Student: The target is an anti-sigma factor antagonist from bacteria, and the binder is a nanobody.
Target sequence: MEITVKTVEHVTVFEIVGDIDGKTAPQVLENVKAEAPSGGKVLLDMSQVPYMSSAGLRVLLSIYRYVSGGHGSLVLTGLNEEIKDTMDMTGFLSQFTTCDTVAEGIQALSD
Starting nanobody sequence: QVQLAESGGGLVQAGGSLRLSCAASGRTSSLSTMGWFRQAPGKERDFVAGIYLRGGSTYYADSVKGRFTITRDNYKNTLYLQMDSLKPEDTAVYYCKGSRRIRRLGRIESVWGQGTLVTVSS

Folding the sequences together gives this model.
């Protein structure tokens, strides 16, 4: 798994490449904790994530709670159909703001 | 339309096993996921296990992982939940859920079965 971090229009963008599973998902959480400002706007670009396990989903929920607990905002972008369907199936999709593209996600965070 | 019918619930002693079935009928080819939820008395309906039908990927709640196995018979359009090493805390009404993606509206629509009661005695 590779994670690239950049700032675009006051949004901390995490570009994730590879599967999100029990071995890789903690790296995403660690990067968010290290790089996202407290109260900041966070975007996870998941357009290069082909698969997410049950363990990955739980860590994604932990990221949501971490960002929200710091009074920040979180958007997910680029979810494929399988990931969206499995997030809906498990009851977690409605807890996240999702957009198709990074540009849309940045706009959603700008209000 | 899709209809779901659960069966296989009953009374079992702790440590025992049960196999639940969910027969799907109607426009079953439109389903993208199927899964099981359960509701204990006085509690909310919780996710148990699910399967993404096209790729066969399976998902489990932590409380049942290693004890429960979800499988699907594509020919019969039937979803199974094999429940092993049952505990009293597994006592609940178990519901089958199916979901389909409505591409025209960009939405996911869900259908639920009527539920089947599982009671695990100590």
């Amino acid at each position: 798994m590779e994670i690239t971090v950049k700032t675009v229009e006051h949004v901390t963008v995490f570009e994730i490449v590879g599967d999100i599973d029990g071995k890789t998902a903690p790296q995403v959480l660690e990067n968010v904790k290290a790089e996202a400002p407290s109260g900041g706007k966070v975007l996870l670009d998941m357009s290069q994530v082909p698969y997410m396990s049950s363990a990955g989903l739980r860590v994604l929920l932990s990221i949501y709670r971490y960002v929200s607990g710091g009074h920040g905002s979180l958007v997910l972008t680029g979810l494929n159909e399988e990931i969206k369907d499995t997030m809906d199936m498990t009851g977690f999709l409605s807890q996240f703001t999702t957009c198709d593209t990074v540009a849309e996600g940045i706009q959603a965070l700008s209000d | 339309q899709v209809q779901l019918a659960e069966s296989g619930g009953g009374l079992v002693q702790a440590g025992g096993s049960l196999r639940l079935s969910c027969a799907a009928s109607g426009r079953t080819s439109s389903l993208s996921t199927m899964g099981w939820f359960r509701q204990a008395p006085g509690k909310e309906r919780d996710f148990v296990a699910g399967i993404y039908l096209r790729g066969g990927s399976t998902y489990y709640a932590d409380s049942v992982k290693g004890r429960f196995t979800i499988t699907r018979d594509n020919y019969k359009n039937t979803l199974y939940l094999q429940m092993d090493s049952l505990k009293p805390e597994d006592t609940a009404v178990y519901y089958c859920k199916g979901s389909r993606r409505i591409r025209r509206l960009g939405r996911i629509e869900s259908v639920w079965g009527q539920g089947t009661l599982v009671t695990v005695s100590s």
How does the starting design sit?

Tutor: Both chains are numbered sequentially, so these are not standard antibody numbers. Every structure and every outcome we discuss is computed; nobody has checked any of it at the bench. In the model, the nanobody covers a target helix rich in acids (E81, E82, D85, D88) that also offers M89 and T90, plus a nearby stretch, M52 to R58. From the binder's CDR1, S32 hydrogen-bonds to D85 and T33 touches D85 and M89. From CDR2, Y52 lies against E82, D85 and T86, while Y59 hydrogen-bonds to the backbone of M52 and rests on S53, S54, T86 and M89. From CDR3, R101 forms a salt bridge with D85, R103 forms one with E81, and I108 touches D88. In the framework, F47 covers M89 and T90, and D62 pairs with the target's R58.

Student: The first step makes S32->F/T33->N/Y52->R/R101->E, across all three CDRs. What happens?

Tutor: Computed binding goes down, so the starting design stays the best design so far. The model finds no reliable placement for this variant, so its new contacts can't be read. What is at stake is S32's hydrogen bond, the T33 and Y52 contacts, and R101's salt bridge to D85. R101->E probably hurts, since it turns a positive partner of an acid into a negative one, but the four changes aren't separated.

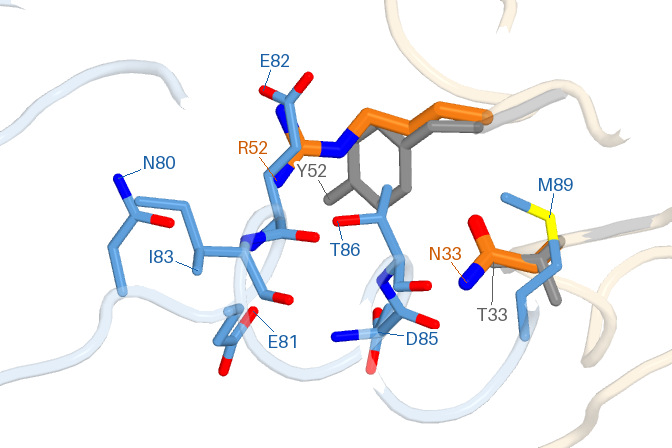
Y52->R and T33->N laid onto the earlier design's pose, with the old side chains gray, the new ones orange and target residues such as E82, D85 and M89 blue. Each close-up shows one of several predicted models, with close polar atoms joined by dashes; a bond that most other predictions lack is treated as absent in the text.

Student: Next, again from the starting design, T33->I/Y52->E/Y59->Q/R103->K?

Tutor: This is a far poorer predicted binder, and it is set aside. Again no trustworthy pose emerges. Y52 sits beside E82 and D85, so a glutamate there likely meets repulsion. Y59->Q also gives up an aromatic ring that touched four target residues, while R103->K at least keeps the positive charge that faces E81.

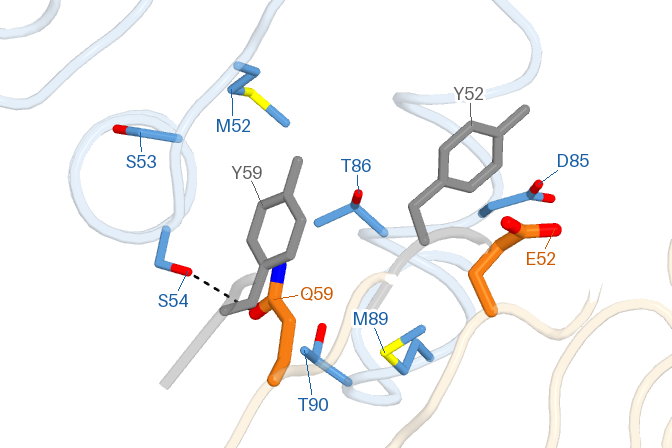
Y59->Q and Y52->E near target residues M52, D85, T86 and M89.

Student: And Y59->V/R101->Y/R103->P/I108->E, mostly in CDR3?

Tutor: Computed binding goes down sharply, and the start is kept. The model can't place the variant with confidence. Two arginines that paired with D85 and E81 become uncharged, and I108, which touched D88, becomes an acid. Losing positive charge and adding negative charge beside an acidic helix is a plausible cause.

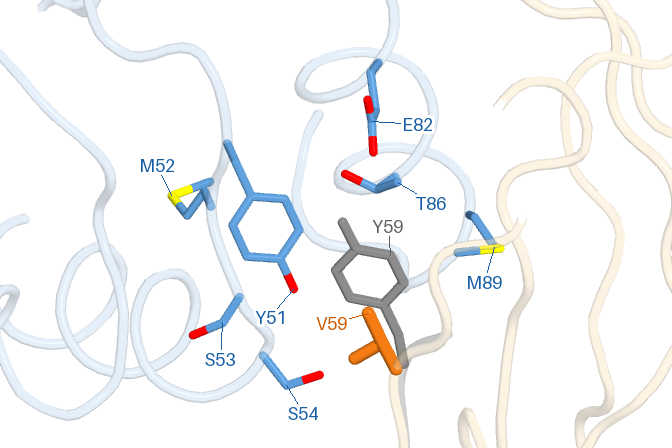
Y59->V laid onto the earlier design's pose, near target residues M52, S53, T86 and M89.

Student: What about S32->T/G50->P/Y52->I/R103->Y?

Tutor: It too is a much poorer predicted binder, so the start remains the best design so far. No dependable interface comes out of the model. G50, in CDR2, only just reached M89, but proline is rigid and may disturb the loop. R103->Y also removes the charge that paired with E81. Which change matters most is unknown.

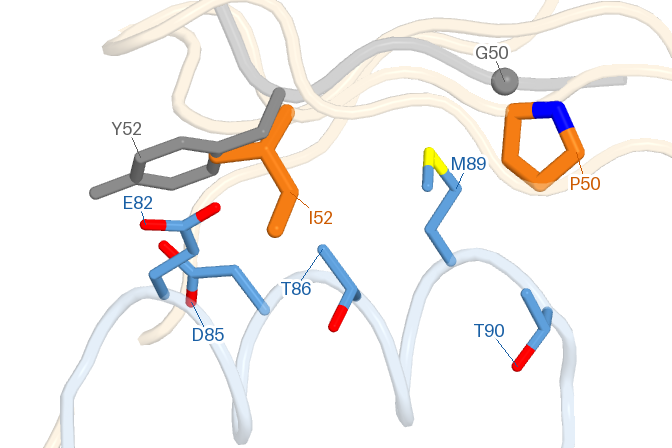
Y52->I and G50->P laid onto the earlier design's pose, near target residues E82, D85, T86 and M89.

Student: Then I51->K/Y59->M/S99->M/R101->N?

Tutor: Computed binding goes down by a wide margin, and nothing is carried forward. The pose is too uncertain to interpret. I51 and S99 made only marginal contact, with M89 and D88. R101 matters more on paper: asparagine is polar but uncharged, so it can't replace the salt bridge to D85.

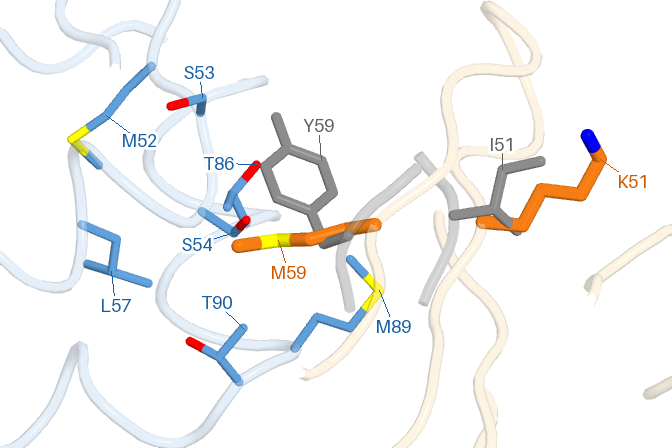
Y59->M and I51->K near target residues M52, S54, T86 and M89.

Student: Now a smaller step in CDR3, S99->G/S110->T?

Tutor: Computed binding goes up, and this becomes the best design so far. The contacts explain little of it. S99 was only grazing D88, and G99 has no steady target contact; T110 stays at the edge of D88, much as S110 did. Elsewhere, I108 now touches D85 as well as D88. The two substitutions were made together, so neither can claim the gain.

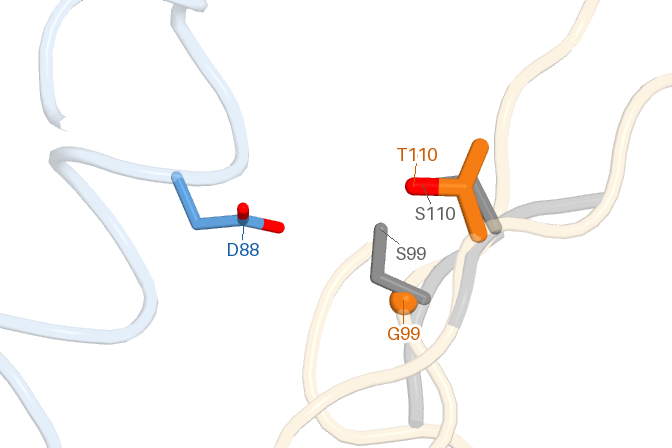
S110->T and S99->G near target residue D88.

Student: Building on that design, S32->A/G50->S/Y59->F/K97->N?

Tutor: It is a far poorer predicted binder, and the step 6 design stands. The model offers no confident arrangement. Three of these changes remove polar or charged groups from contacting residues: S32 bonded to D85, Y59 to the backbone of M52, and K97, in CDR3, to the backbone of D88. Y59->F keeps the ring and drops only the hydroxyl, so losing polar partners is a reasonable guess, though not an isolated one.

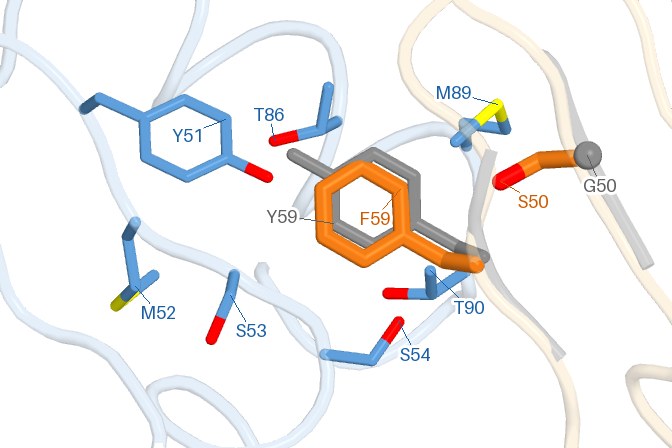
Y59->F and G50->S laid onto the earlier design's pose, near target residues M52, S53, T86 and M89.

Student: S32->H/T33->R/I51->F/Y59->H?

Tutor: Computed binding drops heavily, so the best design so far is unchanged. With no reliable pose, we can't see whether R33 reaches D85. A positive charge suits that neighbourhood in principle, but T33 also touched M89, and the larger side chains may crowd the site.

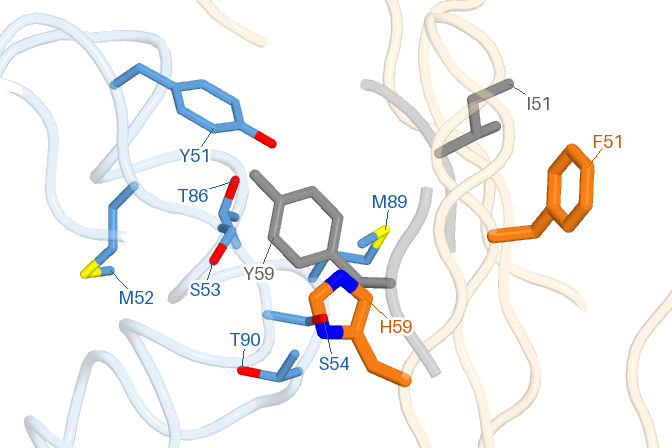
Y59->H and I51->F near target residues M52, S54, T86 and M89.

Student: Y52->F/S57->T/Y59->M/R101->V?

Tutor: Again the result is a much poorer predicted binder, and it is dropped. The model doesn't settle on an interface. Y52->F and S57->T are mild changes; R101->V is not, because it swaps the partner of E81 and D85 for an uncharged side chain. That is the likeliest weak point, but not a proven one.

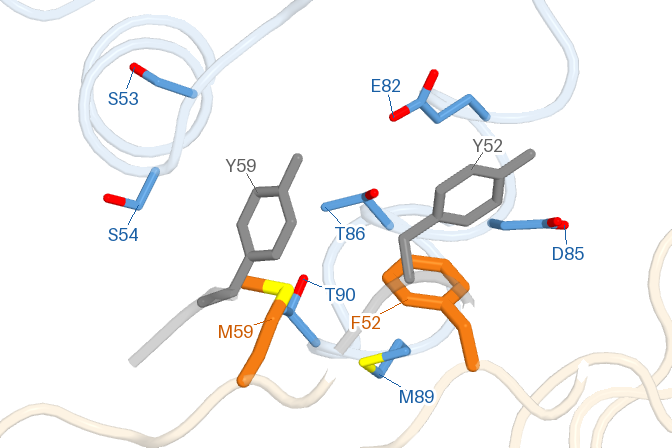
Y59->M and Y52->F near target residues E82, D85, T86 and M89.

Student: Y52->K/Y59->N/R101->Y/I108->V?

Tutor: Computed binding goes down by a large amount, and the step 6 design is kept. The pose can't be trusted. K52 brings a positive charge towards E82 and D85, yet R101->Y takes one away from E81 and D85, and Y59->N trades a broad aromatic side chain for a small polar one. The added lysine evidently doesn't make up for the rest.

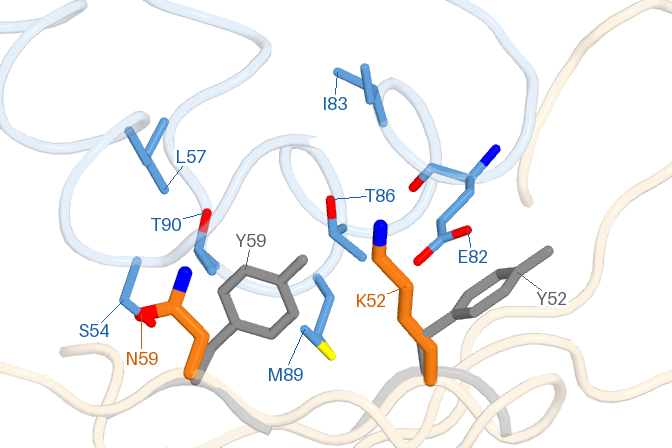
Y52->K and Y59->N laid onto the earlier design's pose, near target residues E82, T86, M89 and T90.

Student: Two changes in CDR2: Y52->L/S57->R?

Tutor: Computed binding is about level, so the best design so far stays as it is. This time the interface can be read. L52 still touches E82 and D85, and exchanges T86 for M89. S57 only brushed Y51 and E82; R57 lies against Y51 and forms a salt bridge with E82. Meanwhile Y59 loses its hydrogen bond to M52 and its contacts with S53 and S54. Gains and losses may roughly cancel.

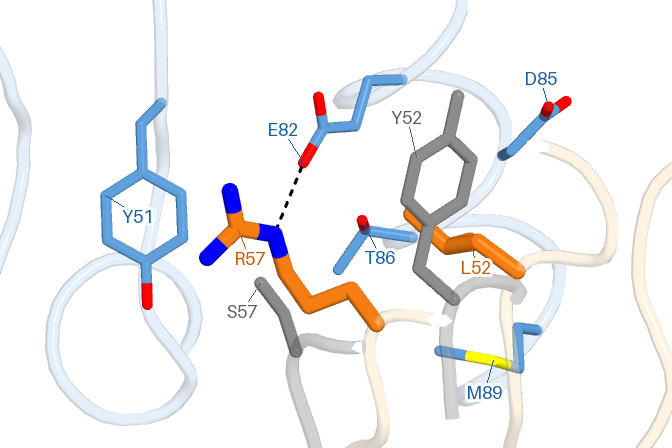
Y52->L and S57->R near target residues Y51, E82, D85 and M89.

Student: T33->D/I51->L/Y52->G/Y59->E?

Tutor: This is a far poorer predicted binder, and it isn't carried forward. No confident pose survives. T33 touches D85, so D33 probably adds repulsion there, and Y52->G strips away a side chain that covered E82, D85 and T86.

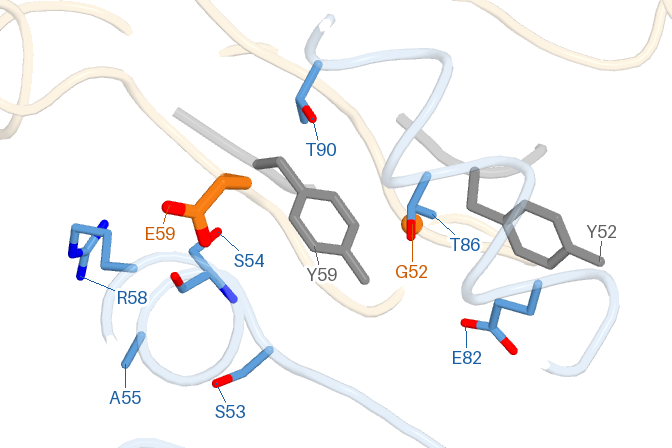
Y59->E and Y52->G laid onto the earlier design's pose, near target residues S53, S54, E82 and T86.

Student: Y52->L/S57->R again, now with Y59->I/G99->S?

Tutor: Computed binding goes up, giving a new best design so far. R57 keeps Y51 and the salt bridge to E82, and adds hydrogen bonds to T86 and the backbone of M52, the partner Y59 used to hold. I59 keeps T86 and M89. S99, restored to the starting residue, now hydrogen-bonds to D88. Some contacts go, including S32's bond to D85. Since the first pair alone was level, the improvement depends on adding Y59->I/G99->S, but not on either one demonstrably.

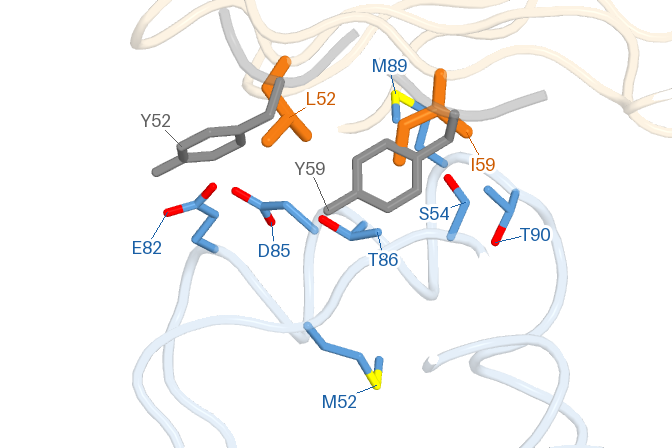
Y59->I and Y52->L near target residues M52, D85, T86 and M89.

Student: From there, I51->F/R101->K?

Tutor: It is a poorer predicted binder, though not drastically so, and it is rejected. F51 still only skims M89. K101 keeps a positive charge and pairs with both E81 and D85, but R101's hydrogen bond to the backbone of E81 disappears, as does R103's salt bridge with E81. Charge alone may not replace arginine's larger polar group.

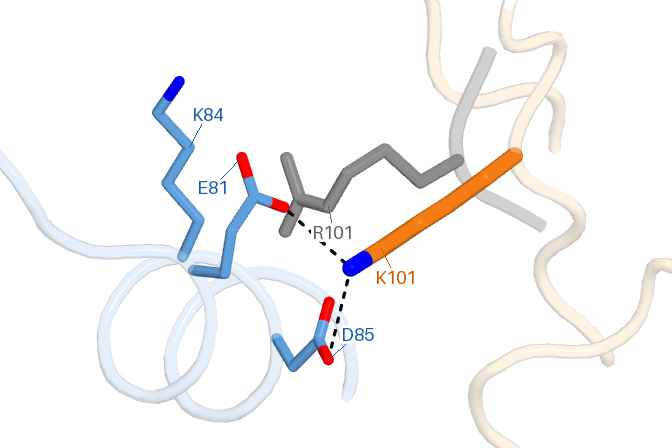
R101->K near target residues E81, K84 and D85.

Student: R57->E/R101->D?

Tutor: Computed binding falls steeply, and the step 13 design is retained. The model loses its grip on the pose. R57 paired with E82 and R101 with D85; both become acids, so attraction probably turns into repulsion.

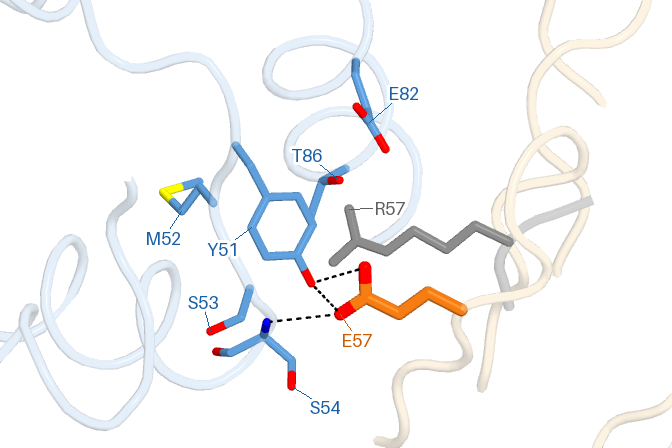
R57->E near target residues Y51, M52, E82 and T86.

Student: And S32->R/T33->V/T58->I/G106->K?

Tutor: This is a better predicted binder and the new best design so far. S32 was only near D85; R32 forms salt bridges with E81 and D85. V33 keeps T33's contacts with D85 and M89. I58 has no steady target contact, as before, while K106 gains a salt bridge with D100. R103 loses its pairing with E81, perhaps offset by the new charges. The four changes share the credit.

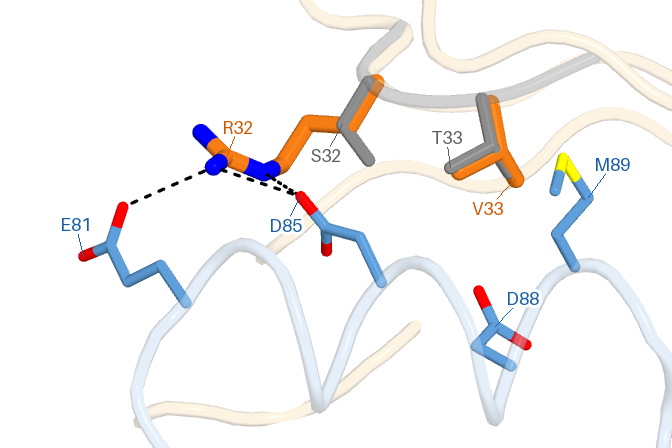
T33->V and S32->R near target residues E81, D85, D88 and M89.

Student: So which design ends up best overall?

Tutor: That last one, with a computed binding far better than the start's, though the model is only moderately confident in its interface.
Final nanobody sequence: QVQLAESGGGLVQAGGSLRLSCAASGRTSSLRVMGWFRQAPGKERDFVAGILLRGGRIIYADSVKGRFTITRDNYKNTLYLQMDSLKPEDTAVYYCKGSRRIRRLKRIETVWGQGTLVTVSS

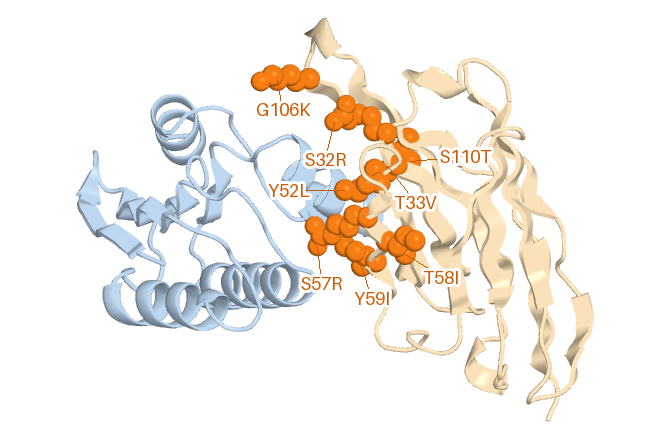
The whole final complex, with the target pale blue, the binder pale orange and the side chains that differ from the start shown as orange spheres.

Student: What does this target want from a binder?

Tutor: The predictions favor positive side chains facing the acidic helix. Arginine at 32 and 57 and lysine at 106 all sit in improved designs, each alongside other changes. At 101, arginine is the safest choice: every replacement tried, even lysine, came out worse, though never alone. K97 is worth keeping for its contacts with D88.

Around M89, the predictions favor modest greasy side chains: V33, L52 and I59, with framework F47 and F37 covering T90 nearby. That isn't a licence for any greasy residue, since I33, I52 and V59 appeared in failed combinations. At 99, a small residue fits; serine can bond to D88.

Avoid acids facing E81, E82, D85 or D88: every combination that placed one at 33, 52, 57, 101 or 108 did worse. Be wary, too, of changing several contacting residues at once, because a failure then teaches little about any one of them.